Student: The target is a DUF1870 family protein: MTPLEFQAIRQIIGYSVKELADYLGANPSSITRWSSEETPIPTRIETATNTLLQKFIAGVAVAAAGRLPVATTAIEYEPLAEKISAQLGFPVPWFTYRALIGAGMLRLVSAAPIF

The starting antibody Fv, numbered sequentially along each chain, is: VH: QVQLQESGPGLVKPSETLSLTCTVSGGSIYNPNVLWGWIRQPPGKGLEWIGSILQSKYANYNPSLKSRVTISVDTSKNQFSLKMNSMTAADTAVYYCARLSVGVDQSVVPTIIKYFDYWGQGTLVTVSS VL: QSALTQPPSVSGAPGQRVAISCTGSSANIGAGFPVHWYQQLPRTAPKLLIYGNNLRPSGVPDRFSGSQSGTSASLVITGLQPEDEADYFCQSYDYRLAAEVFGTGTKVTVL

Structure prediction before any mutation:
């Protein structure tokens, strides 16, 4: 996994540096270093980051099927975050929820028949 | 190998609060790939999911119990707990703690799978005056 | 009402095949949430038997198999043995309840 790939995965999922650090059990400074420096990413971190990406992709399928509770603002989302995170098996803060919805819409458009 | 053990009182009076603790050994309770759950089974009856918690923060509860249930984690003791208010005779059951493992099935479309892979031995809680 | 329904009991002679159904709805199995199965021997905790519809954990004999179709799932035990006498529960996720849901349970009796 390259530093660019590691940074891109965090950005696609919509995690802050702190949120990814908390998920991985790492310091925020380590997230920055793995993202921007040509320092090897430990195998443990690479595996955990790939697993998180796979959970996100599975969550996109749930969103595309209309099986997540609806929230249009951060305030509406706040009481739902615990339930959705437990449903999907990973922390889903507001920006991650929006990323799931947006990627779910992209998946629906991409799956439509084209003639 | 992960092991779970329930502890707490076996007898609770009606209207009182049940408090149970599950001790996790052979692995850290901090694990991004699991939730920690409570399940109960009334004598001679089926299994009922009470609730589960992800990373000490993201709890979800059975809608029928949500108003009186709290699950919490103490990472320093490698334990998680169940608190259930307003106990009645209908709450008499064996209470299990369990690990809810989170994986992704990649067969056709990536799919979240959540299943209970490790269970405690269970503790009988009787609600009686 | 339970979100997942199982027959209360099934029986078979040693060596026979028994099947246990798990009937759900469009909110759980029919929505594509996988089915898991648990064996509960008398006076013991449940034990994972099948996960992800059809996957066996290490140590589970291949005479146990699972399948899913539509809104239902099935656990099949071939070559039935006396130690298979137990209660069996299915489990899935229901997105409308936002809940883990267990089946009503099936007692397998070996004749």
């Amino acid at each position: 996994m390259t530093p660019l790939e590691f940074q891109a995965i965090r950005q696609i999922i919509g995690y802050s540096v702190k949120e990814l650090a908390d998920y991985l059990g790492a310091n925020p400074s380590s997230i920055t270093r793995w993202s921007s420096e040509e320092t090897p990413i430990p195998t443990r971190i690479e595996t955990a980051t790939n697993t998180l990406l796979q959970k996100f992709i599975a969550g996109v399928a749930v969103a595309a099927a209309g099986r997540l509770p609806v929230a249009t603002t951060a305030i509406e989302y706040e009481p739902l975050a615990e339930k959705i995170s437990a449903q999907l098996g990973f922390p889903v803060p507001w920006f991650t929820y929006r990323a799931l919805i947006g990627a779910g819409m992209l998946r629906l458009v991409s799956a439509a028949p084209i003639f | 190998q992960v092991q779970l053990q329930e502890s707490g009182p076996g007898l609770v009076k009606p209207s009182e609060t049940l408090s149970l603790t599950c001790t996790v050994s052979g692995g850290s309770i901090y694990n991004p790939n699991v939730l920690w759950g409570w399940i109960r089974q009334p004598p001679g009856k089926g299994l009922e999911w009470i609730g589960s918690i992800l990373q000490s923060k993201y709890a979800n509860y059975n809608p029928s119990l949500k108003s009186r249930v709290t699950i919490s984690v103490d990472t320093s003791k490698n334990q998680f707990s169940l608190k259930m208010n307003s106990m009645t005779a209908a709450d008499t059951a064996v209470y299990y703690c369990a690990r809810l493992s989170v994986g992704v099935d990649q067969s056709v479309v990536p799919t979240i799978i959540k299943y209970f892979d490790y269970w405690g031995q269970g503790t009988l809680v009787t609600v009686s005056s | 009402q339970s979100a997942l329904t199982q027959p209360p009991s099934v029986s078979g002679a040693p060596g026979q095949r028994v099947a246990i159904s798990c009937t759900g709805s469009s909110a759980n199995i029919g929505a594509g949430f996988p089915v898991h199965w648990y064996q509960q021997l008398p006076r013991t905790a449940p034990k994972l038997l099948i996960y992800g519809n059809n996957l066996r954990p290490s140590g589970v004999p291949d005479r146990f198999s699972g399948s899913q179709s539509g809104t239902s799932a099935s656990l099949v035990i071939t070559g039935l043995q006396p130690e298979d006498e137990a209660d069996y529960f299915c489990q899935s996720y229901d997105y409308r309840l936002a809940a883990e849901v267990f089946g009503t349970g099936t007692k397998v009796t070996v004749l």

Tutor: All structures and binding outcomes here are predictions, untested by experiment.

Student: What does VH V104Y with VL Y93F do?

Tutor: Predicted affinity is far lower, so the start remains the reference. VH Val104 rests against target Gln54 and Lys55, whereas tyrosine keeps only Gln54, perhaps because its ring fits poorly against this helix. VL residue 93 meets target Gln87 with or without its hydroxyl.

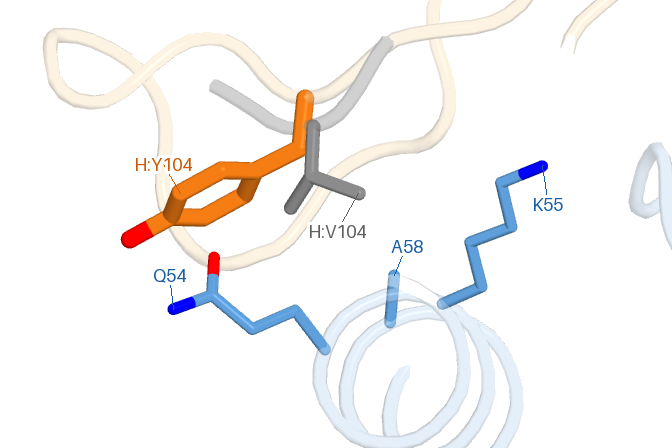
VH V104Y, with the old side chain gray, the new one orange, and target Gln54, Lys55 and Ala58 blue. Dashes in these pictures mark polar contacts in a single prediction; the discussion ignores those that don't recur across predictions.

Student: And VH Q106L with VL Y93F/A98V?

Tutor: This design is predicted to bind better and becomes the reference. In CDR-H3, Leu106 trades a hydrogen bond to target Gln54 for packing against it. In CDR-L3, Phe93 stays on target Gln87, while Val98 keeps alanine's contact with target Lys83 and also reaches Gln87. Nonpolar groups may suit the carbon stems of these polar side chains, though no single substitution can be credited.

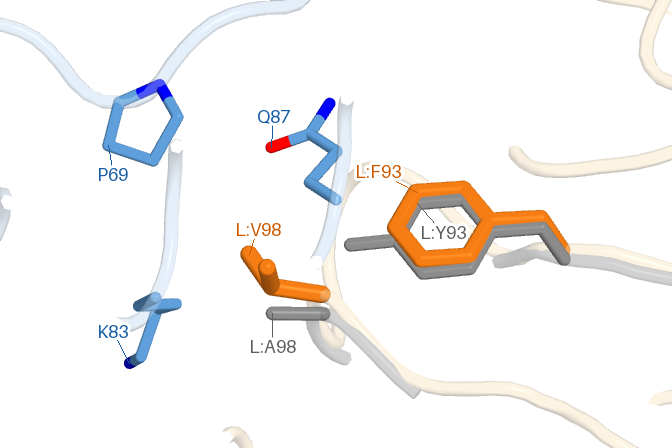
VL Y93F/A98V with target Pro69, Lys83 and Gln87.

Student: What about VH N60D/T111K with VL Y95E?

Tutor: It is expected to be a much weaker binder. VH residue 60 loses its packing against target Lys83, and VH residue 111 remains peripheral. VL Glu95 forms a salt bridge with target Arg67, but the tyrosine's packing is gone, VL Ala31 stops resting on that arginine, and VL Val98 leaves Lys83. The charge pair may not repay those losses.

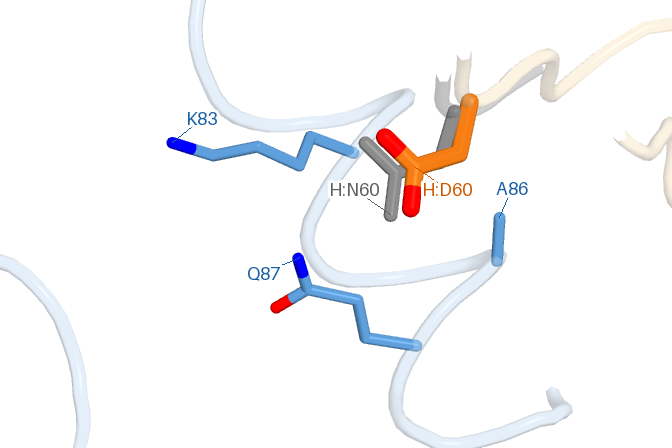
VH N60D with target Lys83, Ala86 and Gln87.

Student: How does VH A59P fare?

Tutor: Predicted affinity is higher, making this the reference. In CDR-H2, alanine only grazes target Glu82, Lys83 and Ala86, while proline settles against Glu82. Its ring may also steady the loop.

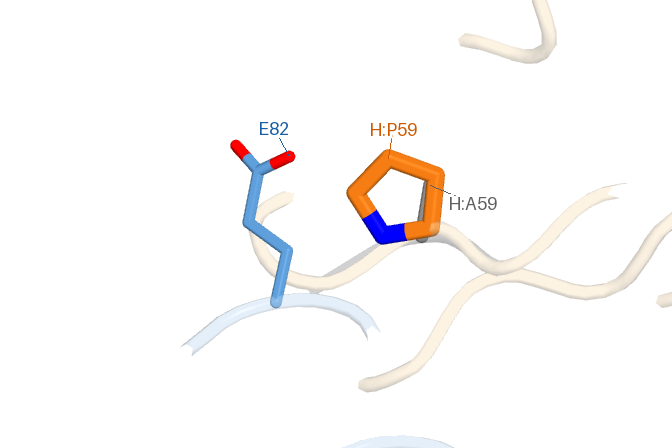
VH A59P beside target Glu82.

Student: What happens with VH G103L/V104A?

Tutor: The design is predicted to bind more tightly, and both substitutions join the reference. VH residue 103 has no lasting target contact either way, and VH Ala104 retains target Gln54 and Lys55. The loop seems to resettle: VH Leu106 takes over target Ile57 and Ala58 from VH Pro110, which now meets Ala61. That may outweigh a lost hydrogen bond between the VL Ala31 backbone and target Arg67.

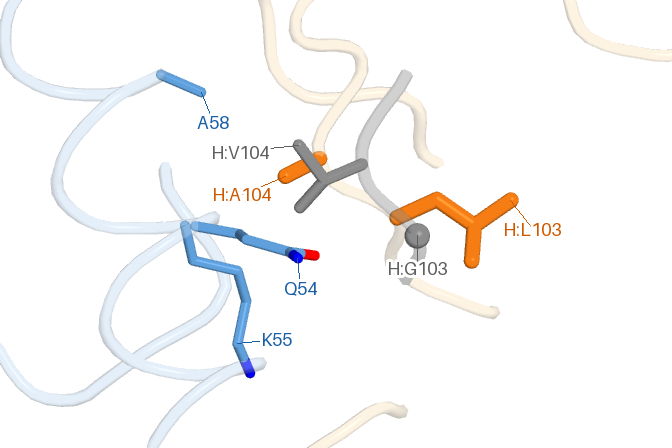
VH G103L/V104A with target Gln54, Lys55 and Ala58.

Student: And VH Y30F/V108S?

Tutor: Predicted affinity is about the same, so the reference stands. VH Tyr30 hydrogen-bonds to the backbone of target Asp22 and Tyr23, whereas phenylalanine lies against Leu24 and Gly25, possibly an even trade. Neither side chain at VH 108 consistently reaches the target.

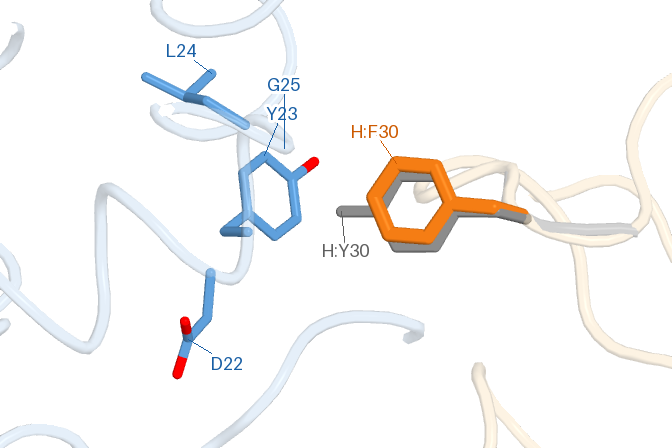
VH Y30F with target Asp22, Tyr23, Leu24 and Gly25.

Student: What does VH Y30Q/P59Y/K114M do?

Tutor: The predicted effect is negative. VH Gln30 loses the tyrosine's hydrogen bonds with nothing in exchange, while VH Tyr59 still meets target Glu82. VH Met114 swaps a hydrogen bond to the target Gln87 backbone for packing against Gln87 and Leu88. Elsewhere, VH Pro110 gains target Arg107 and VH Leu54 loses target Ser85. The missing hydrogen bonds are a plausible cost.

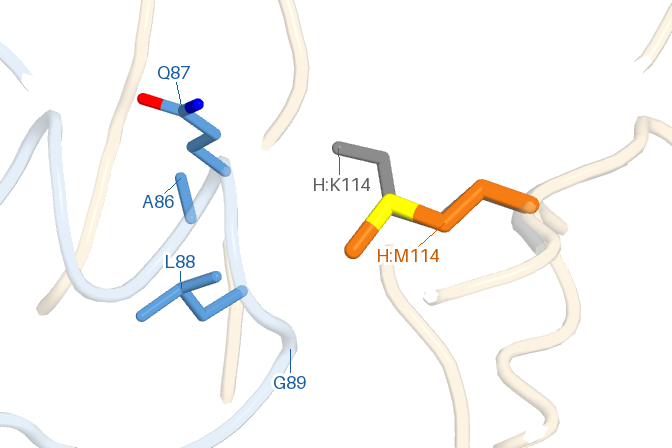
VH K114M with target Ala86, Gln87, Leu88 and Gly89.

Student: How about VH V102P with VL Y95L?

Tutor: It is predicted to bind far worse, with no reliable binding geometry. In the reference, VH Val102 touches target Gly89, and VL Tyr95 both lies against target Arg67 and hydrogen-bonds to it. Leucine's side chain cannot form that bond, and proline might distort CDR-H3.

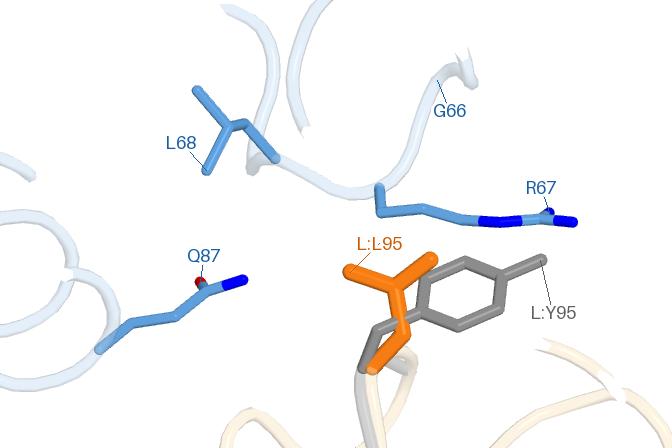
VL Y95L overlaid on the reference pose, with target Gly66, Arg67, Leu68 and Gln87.

Student: And VH P32M/A104T/I112Y?

Tutor: Predicted affinity is much lower, and the new contacts are uncertain. In the reference, VH Pro32 rests on target Tyr23 and bonds through its backbone to Lys55. VH Ala104 meets target Gln54 and Lys55, and VH Ile112 sits among target Lys55, Ala58 and Leu88. Three larger side chains may crowd the area around Lys55.

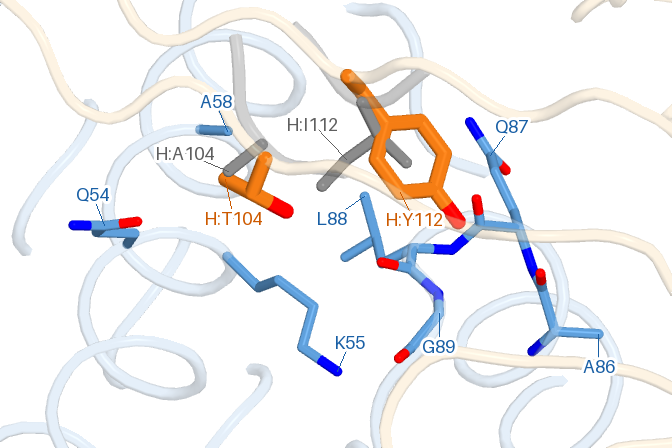
VH A104T/I112Y overlaid on the reference pose, with target Gln54, Lys55, Ala58 and Leu88.

Student: What comes of VH N33Q/T111F?

Tutor: A far weaker binder is expected, and it cannot be placed with confidence. VH Asn33 hydrogen-bonds to target Lys55, and the longer glutamine may spoil that geometry. VH Thr111 only brushes target Ala58 and Val62, but there may be no room for a ring.

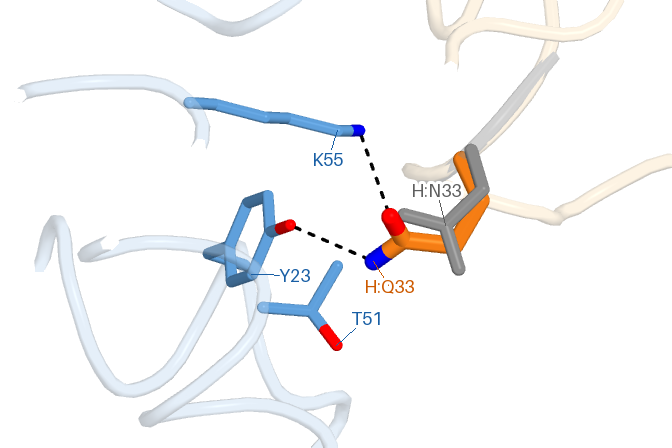
VH N33Q with target Tyr23, Thr51 and Lys55.

Student: What about VL Y95V?

Tutor: The predicted effect is strongly negative. Valine hardly reaches target Arg67, losing the tyrosine's packing and hydrogen bond, and VL Ala31 loses Arg67 too. VH Asn60 shifts from target Lys83 to Ala86, and new contacts by VH Tyr30 and Pro110 do not compensate. This lone substitution suggests that removing Tyr95 also hurts the glutamate and leucine designs.

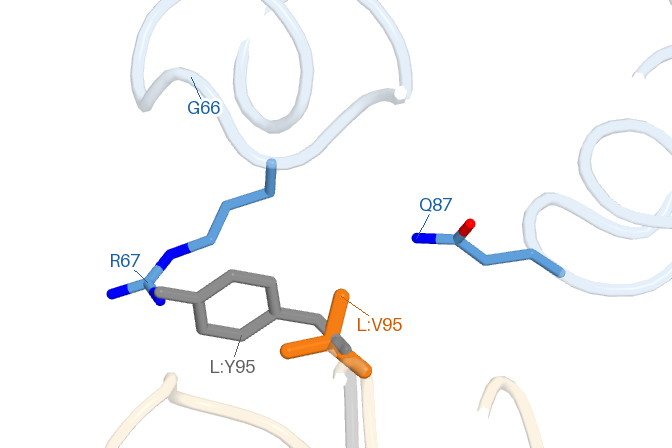
VL Y95V with target Gly66, Arg67 and Gln87.

Student: How does VH P110L/I112D fare?

Tutor: It is predicted to bind much more weakly, with no dependable pose. Aspartate puts a charge where VH Ile112 meets target Ala58 and Leu88, probably a poor match despite the nearby Lys55. Replacing VH Pro110, which touches target Ala61, may also loosen the loop.

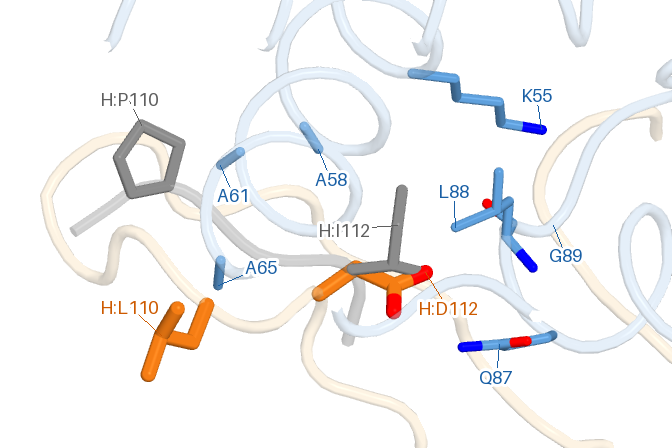
VH P110L/I112D with target Lys55, Ala58, Ala61 and Leu88.

Student: And VH Y58D/P59F?

Tutor: Predicted affinity is far lower. VH Tyr58 spans target Glu82, Ser85 and Pro91, while aspartate holds none of them, perhaps being too short and repelled by Glu82. VH Phe59 only skims Glu82. CDR-H1 gains some contacts, but VH Asn33 loses its bond to target Lys55, and VH Leu35 and Leu54 lose target Ala86 and Ser85, respectively.

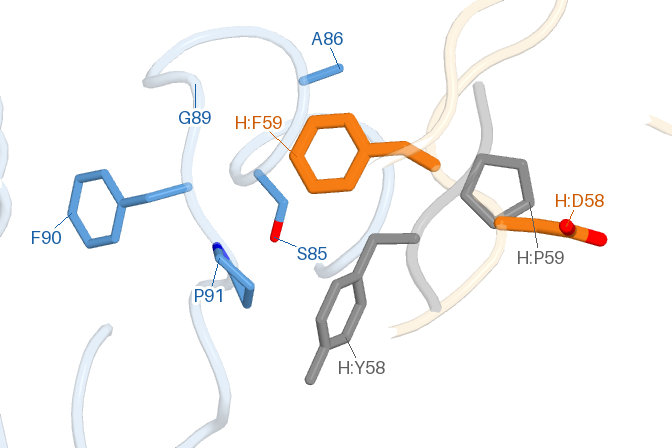
VH Y58D/P59F, with the reference overlaid on the new pose, near target Ser85, Ala86, Gly89, Phe90 and Pro91.

Student: What does VH L35Y/Y58N/T111D do?

Tutor: This design is predicted to bind much worse, and its placement is uncertain. Asparagine probably cannot cover the patch under VH Tyr58, and tyrosine may be too large where VH Leu35 meets target Ala86. VH Asp111 adds a charge near nonpolar target Ala58 and Val62. Their effects cannot be separated.

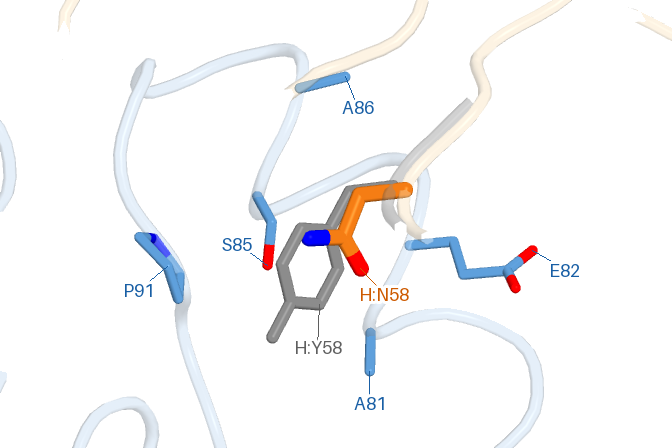
VH Y58N overlaid on the reference pose, with target Ala81, Glu82, Ser85, Ala86 and Pro91.

Student: Which design is best overall?

Tutor: The one carrying VH A59P/G103L/V104A/Q106L and VL Y93F/A98V, predicted to bind far better than the start, with a confidently modelled interface: VH: QVQLQESGPGLVKPSETLSLTCTVSGGSIYNPNVLWGWIRQPPGKGLEWIGSILQSKYPNYNPSLKSRVTISVDTSKNQFSLKMNSMTAADTAVYYCARLSVLADLSVVPTIIKYFDYWGQGTLVTVSS VL: QSALTQPPSVSGAPGQRVAISCTGSSANIGAGFPVHWYQQLPRTAPKLLIYGNNLRPSGVPDRFSGSQSGTSASLVITGLQPEDEADYFCQSFDYRLVAEVFGTGTKVTVL

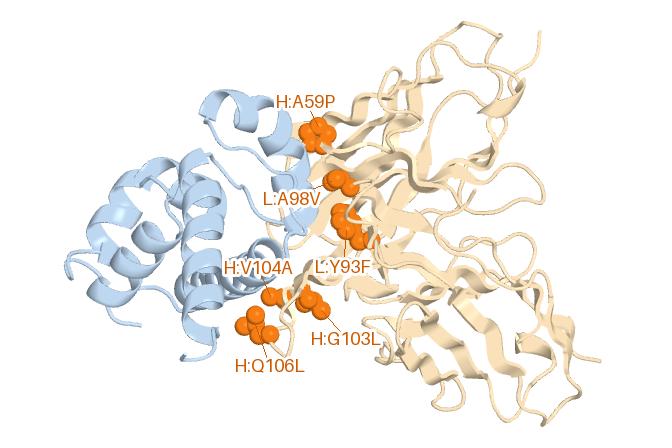
The final complex, with the target pale blue, the binder pale orange and the substituted side chains as orange spheres.

Student: What does this target want from a binder?

Tutor: The predictions most clearly favor tyrosine at VL 95, offering target Arg67 a ring and a hydrogen bond, and proline at VH 59 against target Glu82. Combined substitutions suggest keeping an aromatic at VH 58, isoleucine at VH 112, and the hydrogen bonds of VH Asn33 and Lys114. They also favor a small side chain at VH 104 and aliphatic ones at VH 106 and VL 98 along the target's helices. Tyrosine or phenylalanine appears acceptable at VH 30 and VL 93. The predictions argue against adding bulk around target Lys55 or replacing well-packed side chains with acidic ones, even where a salt bridge can form.